# Side-chain replacements in a minibinder against an acyl-CoA thioesterase

A site that combines β-strands, aromatic side chains and charged loops poses a mixed chemical problem: a binder must cover nonpolar surface while giving partners to the polar groups it shields from water. Here the site belongs to an acyl-CoA thioesterase from Acaryochloris thomasi, and the binder has 74 residues. All structures and outcomes are computational predictions, untested by experiment.

Target sequence: MLSMCNGCAQATAEVSATWVARSHRIEYLRPAYEGEQLTILTWCAEIRKVRAQRKYRFFRLADQAILATGETDWVFADAQTGRPRAMPTAVVTAFEIMADVTAAETLLLA

Starting binder: QKKPFGFEIIIEPLSRGTFPYDVLIYPAKSPREKPTVRYRDRRSGKPPRPVKLSPEEAAELELILAALKGLVRQ

Each round makes replacements in the baseline, the best binder so far.

## 1. L24R+I25S

Binder L24 and I25, in the second strand, have no stable contact with the target. With both replaced, predicted affinity is higher, and the variant becomes the baseline.

S25 hydrogen-bonds to the backbone of target G35, and R24 grazes target E36 and Q37. The binder shifts, its first strand losing contacts with target L38 and I40 while binder L14 reaches target L107 and L108. The polar pair may favor this new placement, though their contributions cannot be separated.

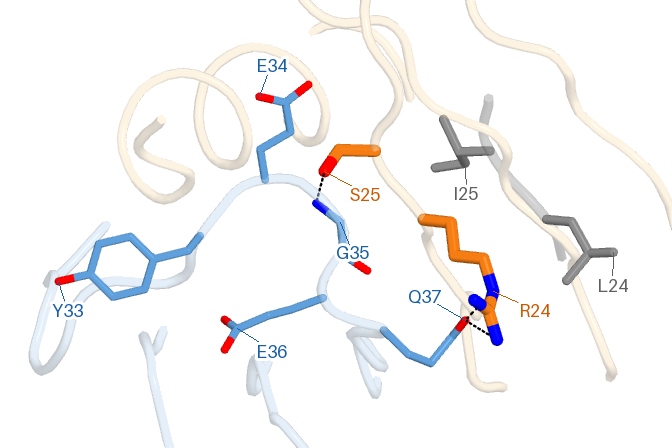
L24R+I25S near target G35, E36 and Q37, with the old binder superposed on the new pose, old side chains gray, new ones orange and target residues blue. These views use one predicted model apiece and draw its polar contacts as dashes; the text goes by what most predictions agree on, which may be fewer bonds.

## 2. I64Y+V72D

I64, in the binder's helix, rests against target Y56, and V72, in the following loop, against target Y33. Predicted affinity is much lower, so the baseline stands.

Y64 contacts target I40, T42 and Y56 and hydrogen-bonds to T42, whereas D72 only brushes target A32. The larger ring may crowd the helix, or aspartate may be a poor substitute for valine's nonpolar contact.

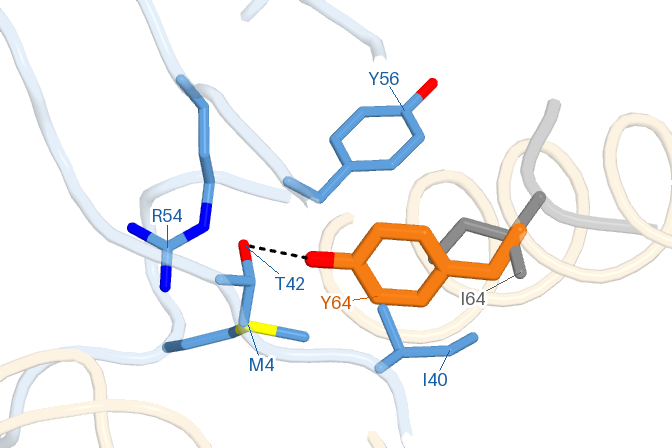
I64Y with target I40, T42, R54 and Y56.

## 3. E8D

Binder E8, in the first strand, has no persistent target partner. Shortening it gives higher predicted affinity, and D8 is carried forward.

D8 also lacks a partner. Elsewhere, binder R24 gains contact with target G35, and binder E60 with target L2. The effect may be indirect, as contacts at position 8 do not explain it.

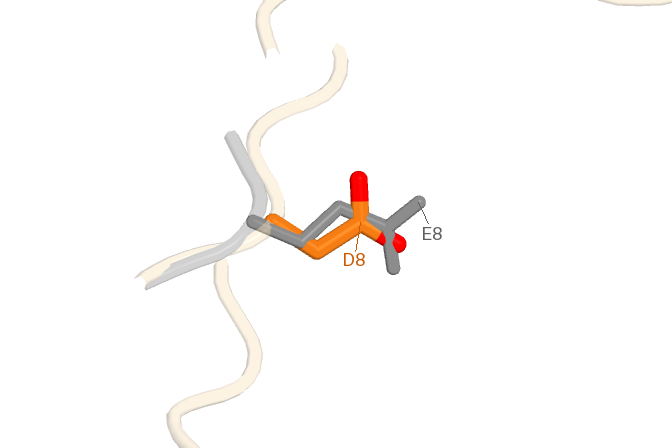
E8D, with no target residue near enough to draw.

## 4. V23I+E56R

The backbone of binder V23 hydrogen-bonds to target Q37 and L38. Helix residue E56 touches target W19 and shares a backbone hydrogen bond with target M1. The pair lowers predicted affinity and is discarded.

I23 preserves the strand bonds and adds contact with target I40. R56 lies against target W19 and W74 but approaches target R54, making repulsion between positive charges a plausible cause.

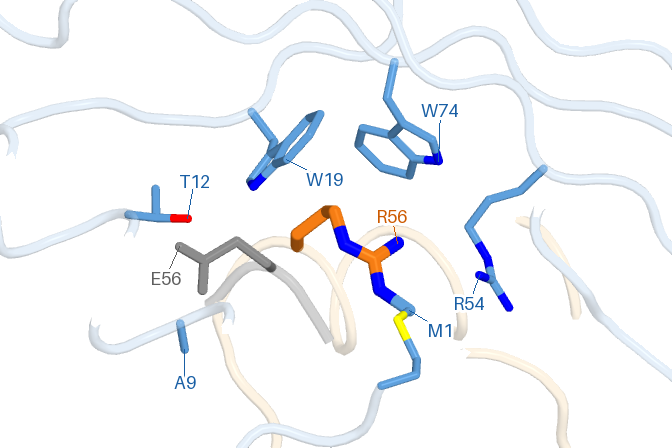
E56R with target W19, R54 and W74.

## 5. Y21D+E56L

Y21, in the binder's second strand, contacts target L2, I40 and T42 and pairs with the backbone of I40. Binder E56 meets target M1 and W19. Predicted affinity falls sharply, and neither replacement is kept.

The binder repositions, with D21 making no lasting contact and L56 lying against target W19, W74 and F95. Exchanging an aromatic ring for a charge beside nonpolar surface probably disrupts the strand, although losing E56 may also contribute.

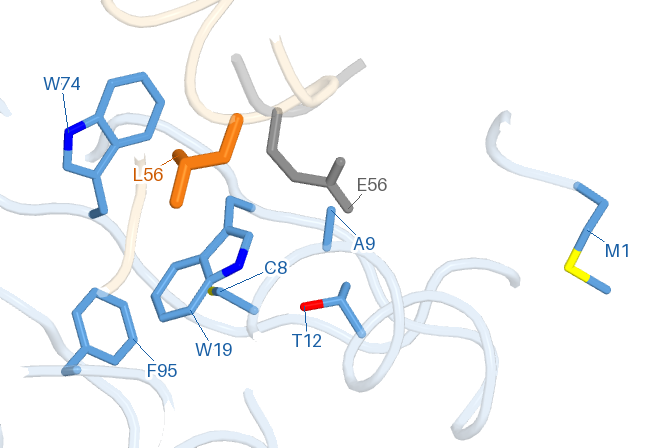
E56L with target W19, W74 and F95.

## 6. Y26R+E57I

Binder Y26, in the second strand, skims target E34, while helix residue E57 lies against target L2 and M4. Predicted affinity rises, and both replacements enter the baseline.

Each new residue keeps the same partners. Isoleucine plausibly suits the nonpolar leucine and methionine better than glutamate does. R26 could add attraction to target E34, but that contact remains marginal.

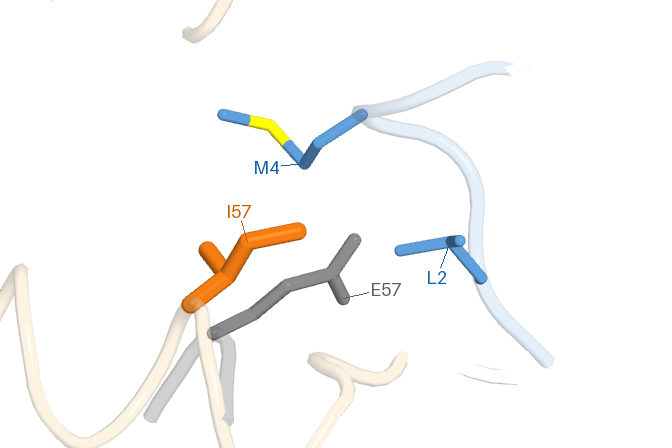
E57I beside target L2 and M4.

## 7. G17N+D22V

Binder loop residue G17 hydrogen-bonds through its backbone to target R54, and strand residue D22 bonds to target T39. Predicted affinity is essentially unchanged, and the baseline is retained.

N17 adds hydrogen bonds to the backbone of target A94 and E96 and touches target F95. V22 trades the T39 bond for contact with target Q37. Gains and losses may cancel.

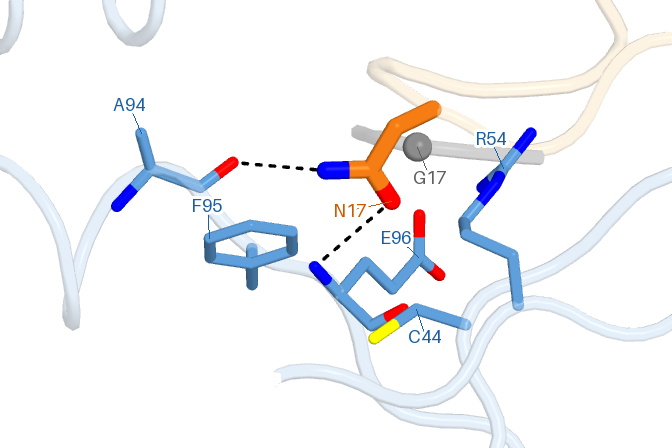
G17N with target R54, A94, F95 and E96.

## 8. V23D+R24N

Binder V23 touches target I40 and bonds through its backbone to target Q37 and L38. Its neighbor R24 hydrogen-bonds to target G35 and Q37. The variant has far lower predicted affinity and is dropped.

It cannot be placed reliably on the target, so its contacts are unknown. A carboxylate beside target I40 may destabilize the strand pairing, and the loss of arginine could add to the cost.

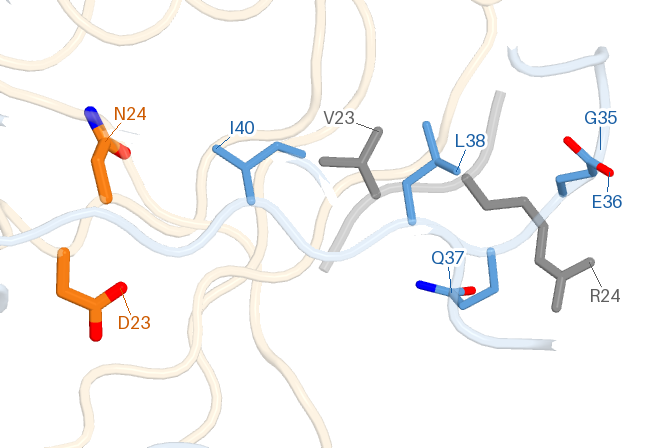
V23D+R24N superposed on the earlier design's pose, with target G35, Q37, L38 and I40.

## 9. T18V

T18, early in the binder's second strand, leans on target W43. Predicted affinity hardly moves, and threonine stays.

V18 contacts target M98 and L107 instead. The two side chains have similar shapes, so one nonpolar contact may simply substitute for another.

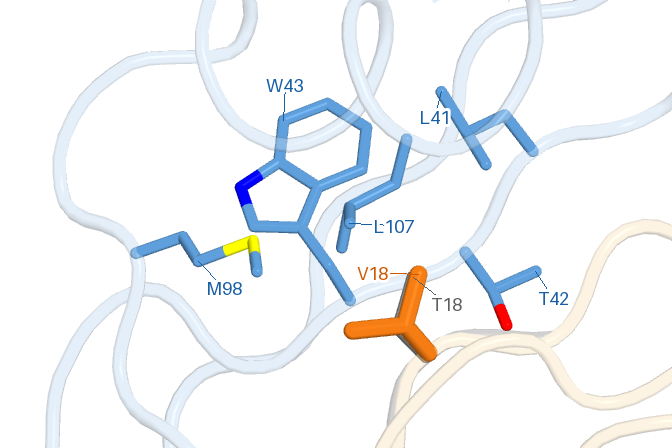
T18V with target W43, M98 and L107.

## 10. F5L+P20A

Binder F5, in the first strand, contacts target E34, and P20, in the second, contacts target L108. Higher predicted affinity makes this variant the new baseline.

L5 still meets target E34, while A20 only grazes target T39, I40 and L108. Proline restricts the backbone and lacks an amide hydrogen, so its removal may ease strand geometry. A contribution from F5L cannot be excluded.

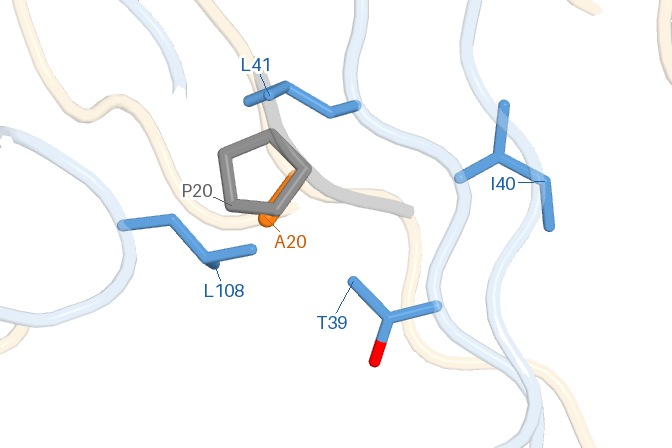
P20A with target T39, I40, L41 and L108.

## 11. R26G+Q74R

Binder R26 and the terminal Q74 both make glancing contact with target E34. The replacements leave predicted affinity about level and are not adopted.

G26 and R74 remain just as peripheral. Arginine at position 26 appears dispensable, unless the new terminal charge compensates for it.

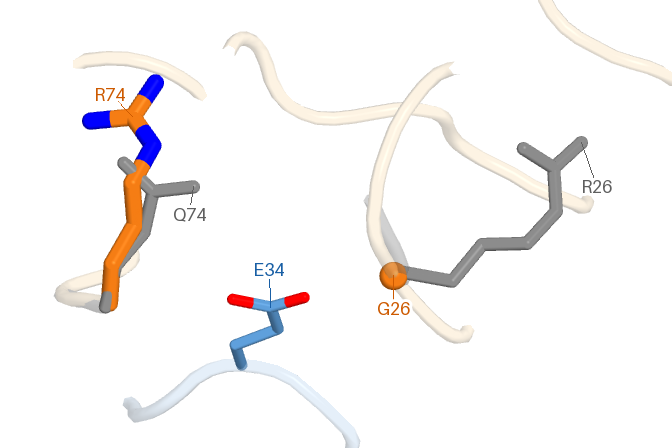
R26G+Q74R near target E34.

## 12. K52S+L68V

Binder loop residue K52 brushes target L2, and helix residue L68 sits against target F58. No appreciable change in predicted affinity follows, so the baseline holds.

S52 lightly touches target M1, and V68 still reaches target F58. A smaller aliphatic side chain seems sufficient beside this ring.

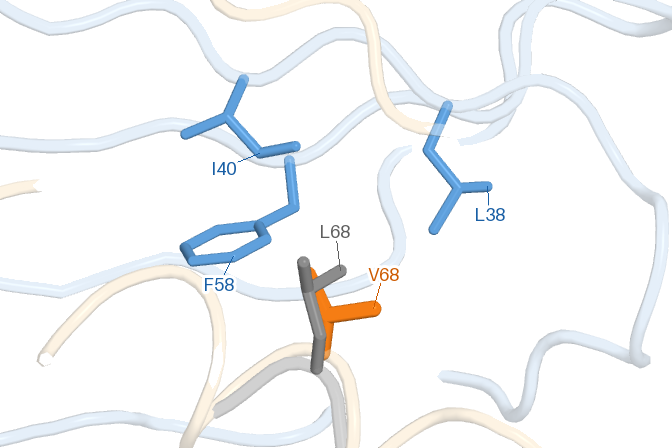
L68V with target L38, I40 and F58.

## 13. Y39L+L71M

Y39, in the binder's third strand, has no regular target contact. Helix residue L71 nestles among target Y28, A32, F58 and L67, with a backbone hydrogen bond to A32. Predicted affinity is comparable, and the pair is set aside.

L39 reaches target M4. M71 keeps the backbone bond and the contacts with target Y28, F58 and L67, suggesting that flexible, nonpolar methionine can stand in for leucine.

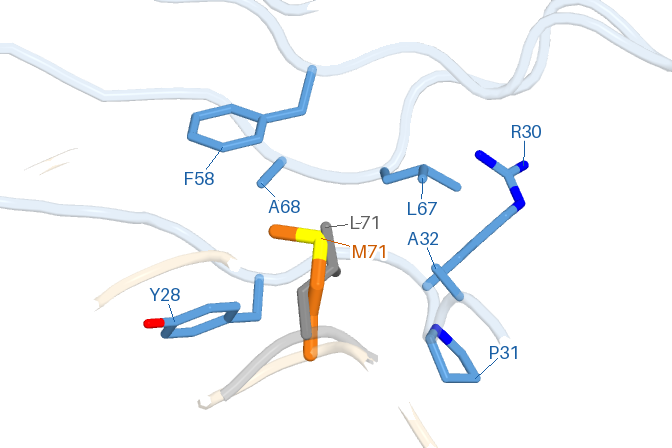
L71M with target Y28, A32, F58 and L67.

## 14. R24K+L71F

Binder R24 hydrogen-bonds to target G35 and Q37, while L71 occupies the patch around target Y28 and F58. The variant roughly matches the baseline in predicted affinity and is not retained.

K24 touches target G35 but loses arginine's hydrogen bonds. F71 extends its contacts to target P31 and A68. The changes may offset each other, or both may matter little.

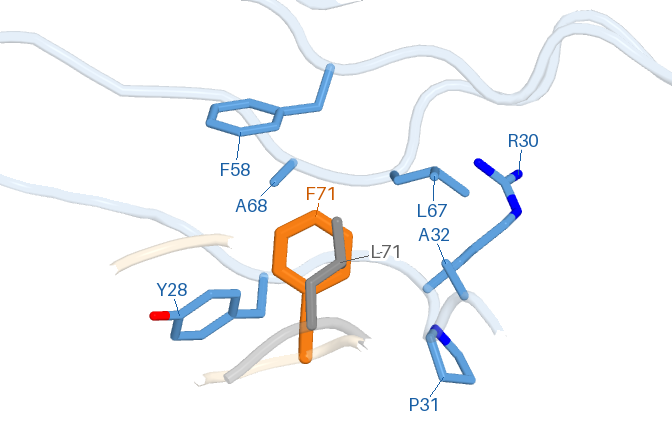
L71F with target Y28, P31, F58 and A68.

## 15. R16M+L71F

Binder loop residue R16 lies along target A94, F95 and E96 and bonds to the backbone of target T93 and E96. Binder L71 contacts target Y28, A32, F58 and L67. Predicted affinity stays about the same, leaving the baseline in place.

M16 retains only the A94 contact and the E96 backbone bond, and F71 again adds target P31 and A68. With round 14, this suggests that the ring is tolerated without clear benefit.

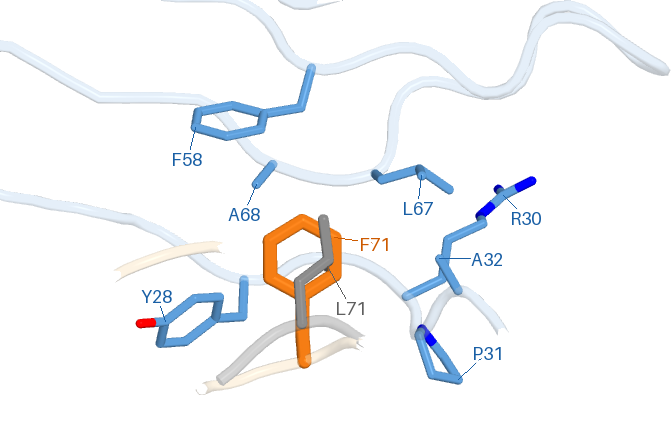
L71F with target P31, A32, L67 and A68.

## 16. F19Y+A20P

Binder F19 pairs with the backbone of target T42, and A20 lightly contacts target T39, I40 and L108. Predicted affinity is lower, and the variant is rejected.

Y19 adds hydrogen bonds to the backbone of target M4 and C5, and P20 regains firmer contact with target L108. However, binder S15 loses its bond to target E96, as does binder E60 to target T42. A proline penalty would agree with round 10, although neither round isolates it.

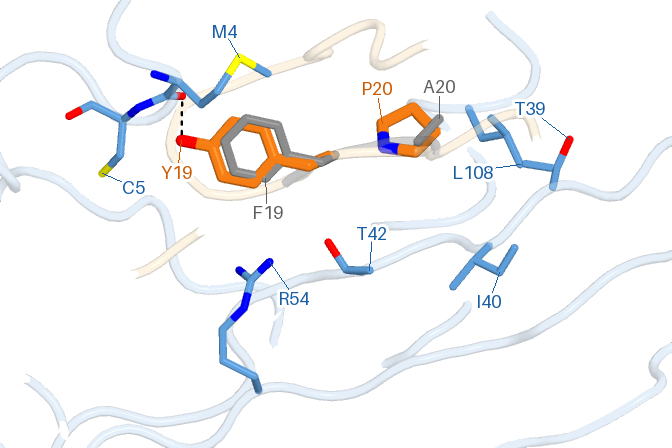
F19Y+A20P with target M4, C5, T42 and L108.

## The final design and what the target favors

The best design is the baseline from round 10, carrying F5L+E8D+P20A+L24R+I25S+Y26R+E57I. Its predicted affinity is much higher than that of the starting binder, and its interface is modelled with confidence.

Final binder: QKKPLGFDIIIEPLSRGTFAYDVRSRPAKSPREKPTVRYRDRRSGKPPRPVKLSPEIAAELELILAALKGLVRQ

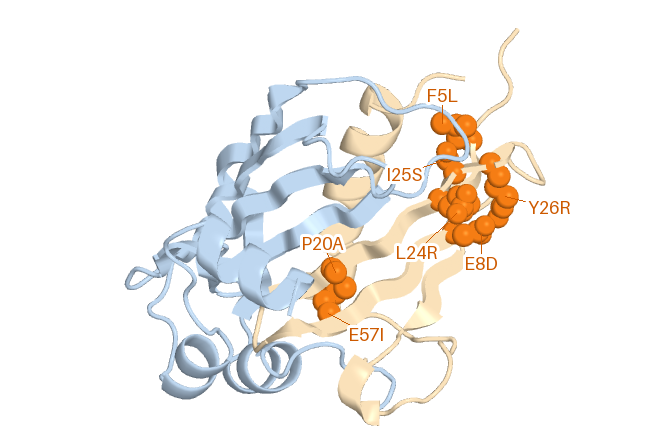
The final complex, with the target pale blue, the binder pale orange and side chains that differ from the start as orange spheres.

The predictions favor a binder strand whose backbone pairs with the target: F19, Y21, V23 and S25 bond to target T42, I40, L38 and G35, respectively. The preferred strand has alanine at 20, an aromatic residue at 21, a branched nonpolar one at 23, a long basic one at 24 and a small polar one at 25. Just before it, binder S15 and R16 hydrogen-bond to target E96.

The binder's helix supplies nonpolar side chains at 63, 64, 67, 68 and 71 to a surface that includes target I26, Y28, I40, F58 and W74, and positions 68 and 71 tolerate some variation in size. Binder E60 forms a salt bridge with target R54, while binder V72 and R73 lie against target Y33.

Judging from paired replacements, the predictions disfavor aspartate at binder positions 21, 23 and 72, proline at 20, tyrosine at 64, and arginine or leucine in place of E56. Overall, they favor preserving the strand pairing and its nonpolar neighbors over simply adding contacts.